Scientist: The target is a bacterial DUF2267 domain-containing protein: MRGEIQRGRIAMDDQAFFHEVSERVACDMRRAEALTFAVFQELRDRITPKEANDVAAQLPKRLKMMWMSLDRPNRQVRRVHMQEFIGEVRRMAGLADDAEAERAVAAVFAALQKLLGSPSGQEGEAWDIMSQLPKDLKKLWMEAGRKSGGPSGTQFGA

The starting design is a 90-residue minibinder: HETPKEFVSEYRYLFRMVLKAPGIEIEPVKEEVEKFNKKLEEVLEELEKVKDEEELEEKKEEMEDELAEEFMKQLEKARERYEEYMEKAR

Where do they meet?

Colleague: On a helical face of the target, where Phe37, Met65, Met66 and Met68 offer nonpolar surface beside the charged Arg30, Glu33, Lys61 and Arg62. The binder uses its first and third helices and its N-terminal loop. All structures and binding changes here come from a model's predictions for each mutant, not from measurement.

Scientist: What happens with asparagine in place of the binder's Leu14, which rests against the target's Arg62, Met65 and Met66?

Colleague: It is predicted to impair binding, so the starting design remains the incumbent, our best so far. Asn14 misses Met66, the binder shifts, and its Glu10 loses a salt bridge to the target's Arg30. A polar amide probably suits this greasy patch poorly.

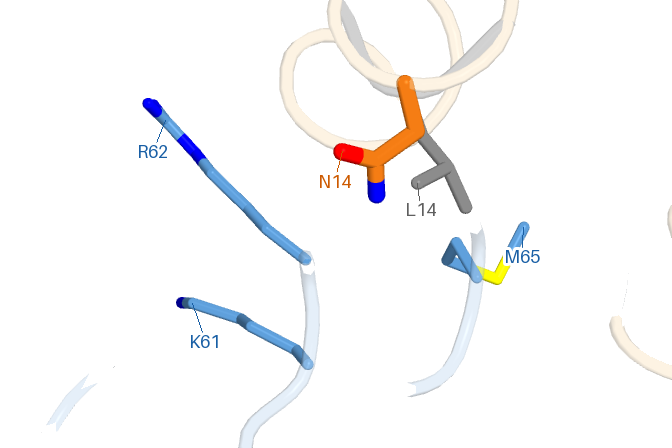
Asparagine (orange) replaces Leu14 (gray, overlaid on the new pose) near the target's Lys61, Arg62 and Met65 (blue). In every panel, a dashed line is a polar contact in that particular model; the description keeps to bonds found in a majority of the models.

Scientist: The binder's Glu10 forms salt bridges with the target's Arg30 and Arg62, though it lies near Glu33. What about methionine there?

Colleague: Predicted binding falls sharply, and the model finds no reliable placement for the binder. A neutral side chain cannot pair with the arginines, which likely removes an anchor.

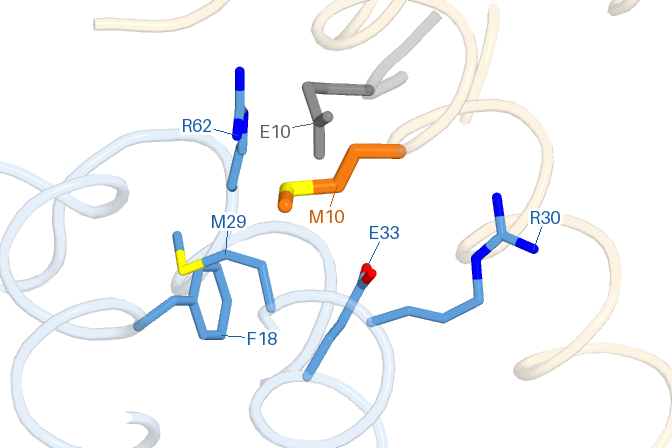
Methionine replaces Glu10, with the target's Arg30, Glu33 and Arg62.

Scientist: And aspartate in place of the binder's Tyr13, which lies against the target's Arg30 and Glu33?

Colleague: The model expects weaker binding. Asp13 makes a salt bridge with Arg30, but the binder's Glu10 loses its own, and the Glu33 contact goes. The new pair seems merely to displace an old one while sacrificing the ring's packing.

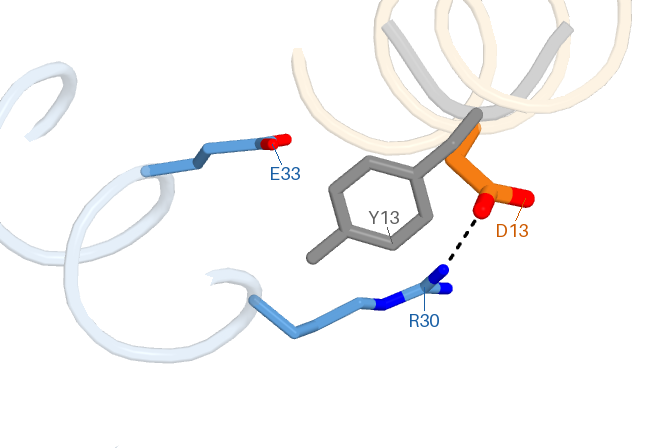
Aspartate replaces Tyr13 beside the target's Arg30 and Glu33.

Scientist: How does glutamine do in place of the binder's Leu14, against that arginine and the two methionines?

Colleague: It is predicted to impair binding severely. Gln14 hydrogen-bonds to the backbone of the target's Arg62 but loses leucine's packing. One hydrogen bond is apparently poor compensation for that nonpolar contact.

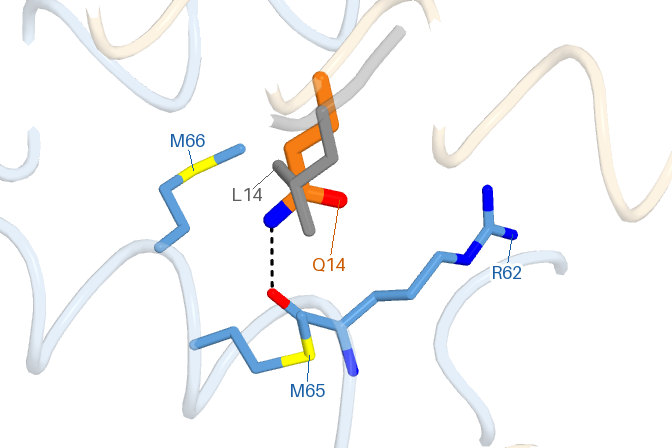
Glutamine replaces Leu14 near the target's Arg62, Met65 and Met66.

Scientist: The binder's Val18 touches the target's Phe37 and Ser69. Suppose it becomes glutamate?

Colleague: Computed binding is far weaker, with no trustworthy pose. Burying a carboxylate beside Phe37 would strip away its water without supplying a positive partner, a plausible cause.

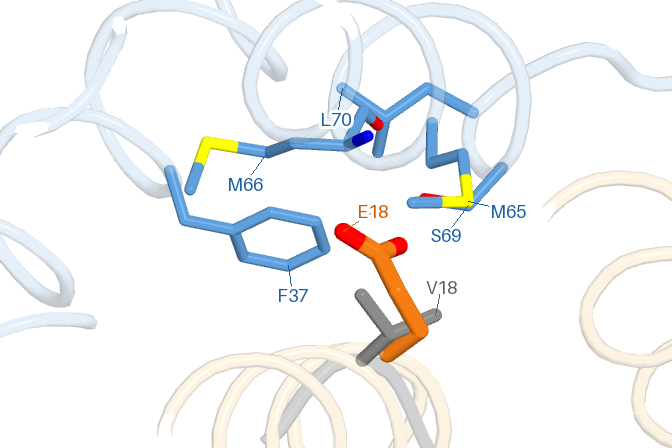
Glutamate replaces Val18, overlaid on the earlier pose with the target's Phe37, Met66 and Ser69.

Scientist: What about arginine in place of the binder's Glu10, the partner of both target arginines?

Colleague: That is predicted to impair binding. Arg10 still touches Arg62, but like charges now meet and both salt bridges are gone. The binder's Ser9 gains a hydrogen bond to Arg30, seemingly too little to compensate.

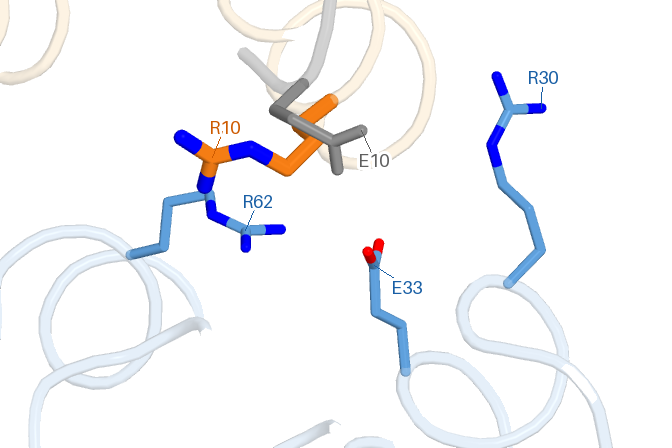
Arginine replaces Glu10 near the target's Arg30, Glu33 and Arg62.

Scientist: In the binder's loop, Glu2 touches and hydrogen-bonds to the target's Gln15. What does tyrosine do there?

Colleague: It is predicted to improve binding, and this mutant becomes the incumbent. Tyr2 keeps both interactions, while the binder's Leu14 loses contact with the target's Met65. The ring may offer Gln15 a broader surface, but the contacts don't really explain the gain.

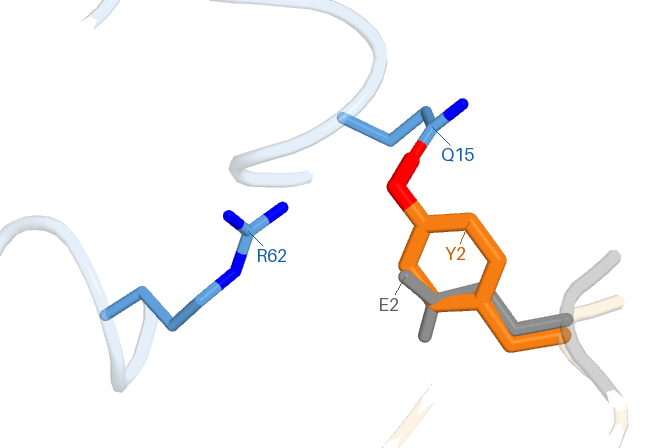
Tyrosine replaces Glu2, with the target's Gln15 and Arg62.

Scientist: With Tyr2 carried forward, how about lysine in place of the binder's Glu10, which bridges the arginines?

Colleague: Modelled binding is weaker than the incumbent's, although the binder's Leu14 regains the target's Met65. Like arginine, Lys10 sets a positive charge against Arg62, probably trading attraction for repulsion. Why methionine fares worse than either is unclear.

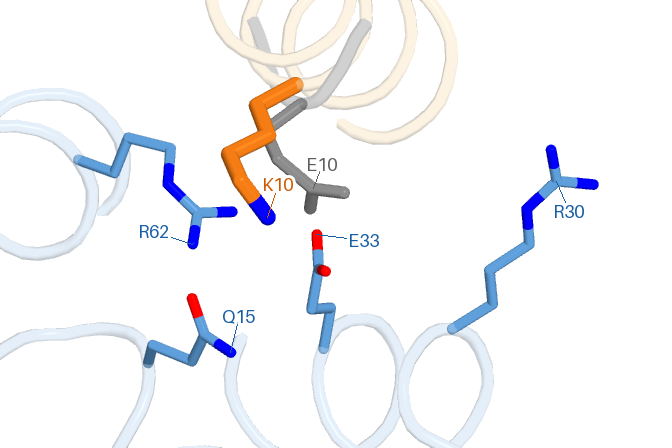
Lysine replaces Glu10 near the target's Arg30, Glu33 and Arg62.

Scientist: The binder's Leu14 now contacts the target's Arg62 and Met66. What if it becomes valine?

Colleague: The replacement is predicted to impair binding. Val14 reaches only Met66, though the binder's Met17 picks up the target's Glu33 and Met66. Taken with the two amides, this suggests the position needs leucine's reach as well as its nonpolar character.

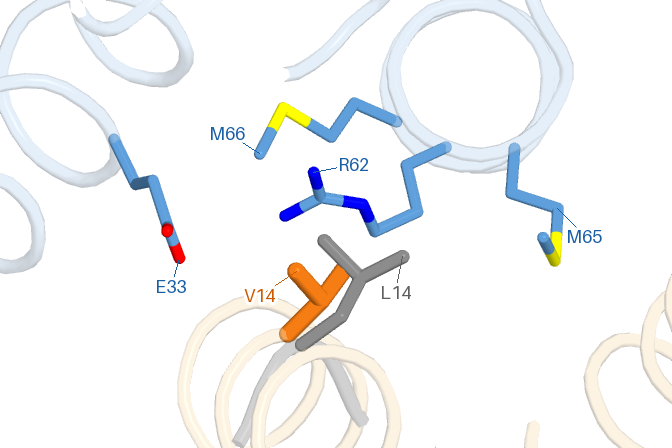
Valine replaces Leu14, with the target's Glu33, Arg62, Met65 and Met66.

Scientist: And tyrosine in place of the binder's Glu54, a third-helix residue with no consistent target contact?

Colleague: Predicted binding is essentially unchanged, so the incumbent stands. Tyr54 makes no lasting contact either, presumably because it lies outside the interface.

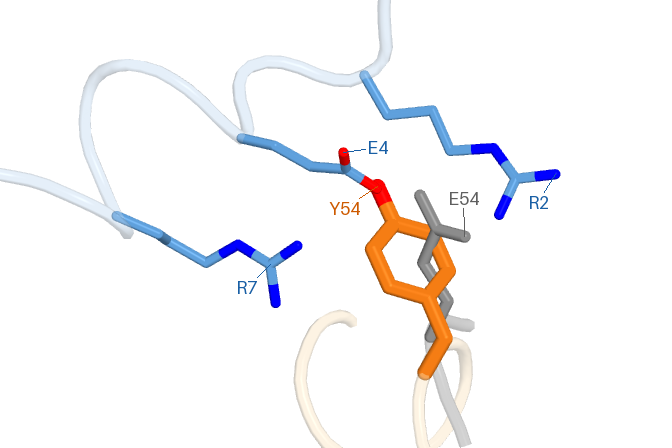
Tyrosine replaces Glu54, with the target's Arg2, Glu4 and Arg7.

Scientist: What about tyrosine in place of the binder's Val18, against the target's Phe37 and Ser69?

Colleague: The model predicts a large loss of binding and cannot settle on a pose. The ring may be too bulky. With glutamate also costly, this looks like a snug space for a small nonpolar residue.

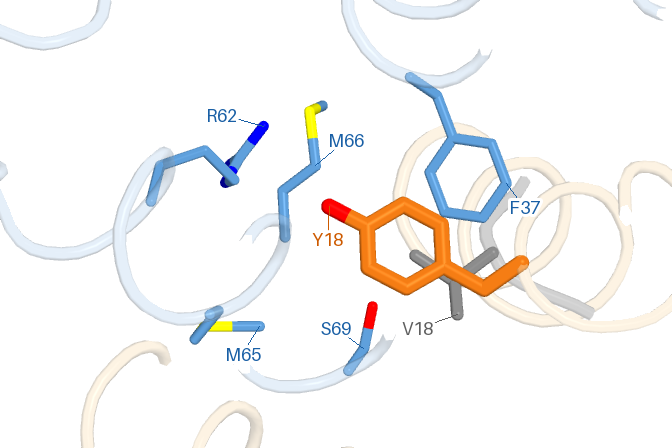
Tyrosine replaces Val18 among the target's Phe37, Met65, Met66 and Ser69.

Scientist: The binder's Leu67 only grazes the target's Met65. How does aspartate fare there?

Colleague: It is predicted to impair binding greatly, leaving the pose uncertain. So slight a contact cannot readily explain that. Leu67 may help hold the binder's helices together, a job that a charged residue with low helix propensity would do badly.

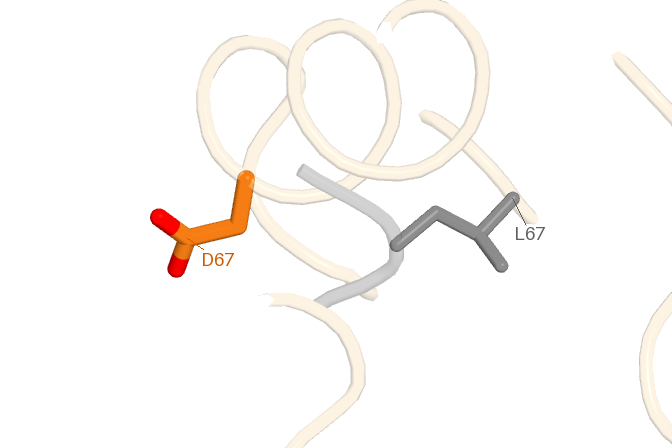
Aspartate replaces Leu67, overlaid on the earlier pose, with no target residue near enough to show.

Scientist: And aspartate in place of the binder's Glu64, which leans on the target's Lys61?

Colleague: Binding is expected to weaken. Asp64 still touches Lys61, and the binder's Tyr2 and Met17 gain contacts, but its Glu10 loses the salt bridge to the target's Arg62. That indirect loss may be the cost.

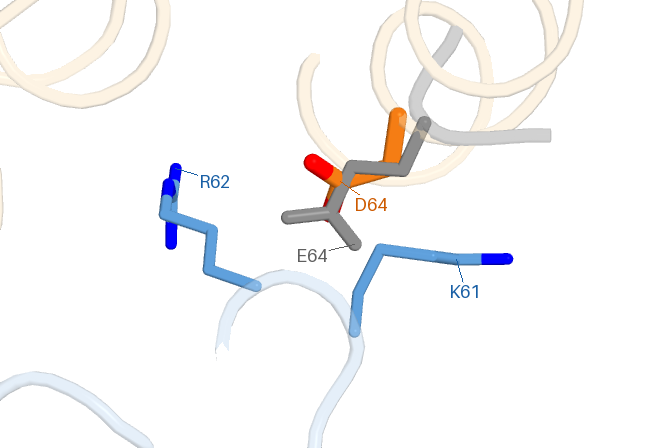
Aspartate replaces Glu64 near the target's Lys61 and Arg62.

Scientist: Suppose arginine takes the place of the binder's Tyr13, over the target's Arg30 and Glu33?

Colleague: This mutant is predicted to bind less well. Arg13 pairs with Glu33 but sits against the positive Arg30, whose salt bridge to the binder's Glu10 again disappears. Either charge here seems to upset a network that neutral tyrosine leaves intact.

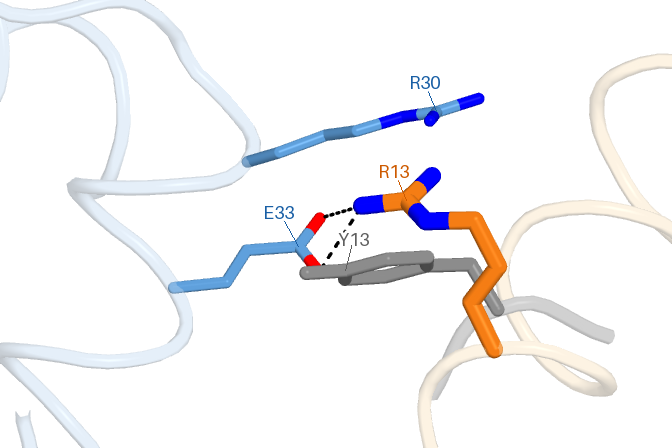
Arginine replaces Tyr13 beside the target's Arg30 and Glu33.

Scientist: What about aspartate in place of the binder's Glu10, with its salt bridges to the target's Arg30 and Arg62?

Colleague: It is predicted to improve binding, and joins Tyr2 in the incumbent. Asp10 keeps both bridges, the binder's Ser9 hydrogen-bonds to Arg30, and its Leu14 regains the target's Met65. The shorter acid may let its neighbors settle closer while preserving the charge.

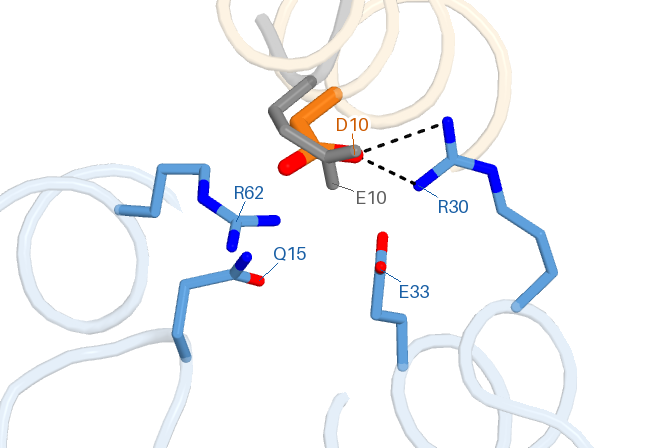
Aspartate replaces Glu10 near the target's Arg30, Glu33 and Arg62.

Scientist: The binder's Met17 lies against the target's Ala34 and Phe37. What does leucine do in its place?

Colleague: Predicted binding improves, so Leu17 is kept. It holds both contacts and adds the target's Glu33. The binder's Pro22 also reaches Phe37, although its Leu14 slips off Met65. A branched, less flexible side chain probably fits this surface more snugly.

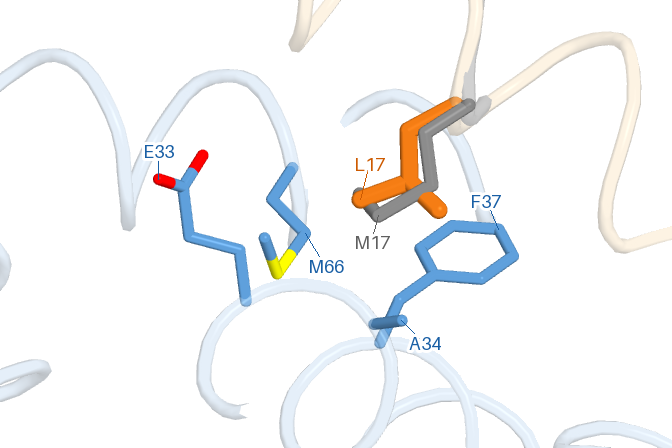
Leucine replaces Met17, with the target's Glu33, Ala34, Phe37 and Met66.

Scientist: Which design comes out best overall?

Colleague: The one with Tyr2, Asp10 and Leu17. It is predicted to bind far better than the start, with a confidently modelled interface: HYTPKEFVSDYRYLFRLVLKAPGIEIEPVKEEVEKFNKKLEEVLEELEKVKDEEELEEKKEEMEDELAEEFMKQLEKARERYEEYMEKAR

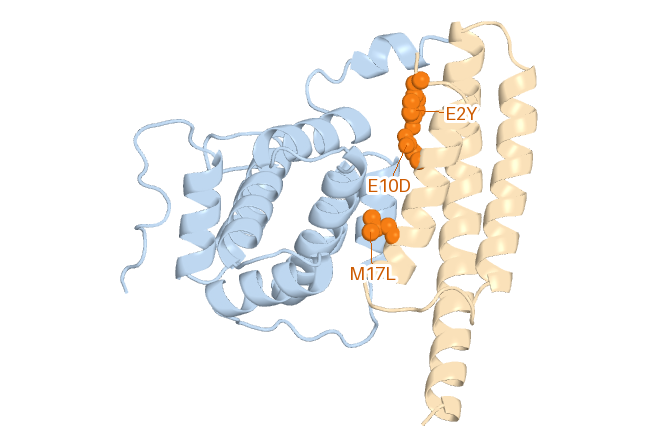
The final complex, with the target pale blue, the binder pale orange and the changed side chains as orange spheres.

Scientist: So what does this target want from a binder?

Colleague: The predictions favor an acid at binder position 10, preferably aspartate, pairing with the target's Arg30 and Arg62, and a neutral tyrosine beside it at 13. They favor nonpolar residues of matching size along the first helix: Leu14 against the target's Arg62 and Met66, and Leu17 and a compact Val18 against its Phe37. In the loop, tyrosine at 2 is preferred over glutamate for meeting the target's Gln15.

On the binder's third helix, Glu64 and Leu67 are worth keeping. Its Asp65 pairs with the target's Lys61, and its Ala68, Phe71, Met72, Leu75 and Arg79 cover the target's Met65, Met68 and Ser69, though these binder positions are untested.

The predictions argue against losing the negative charge at 10, adding charge at 13, 18 or 67, making 14 polar or shorter, and putting a bulky ring at 18. A new salt bridge or hydrogen bond appears to be a poor bargain here when it costs existing packing or charge pairing.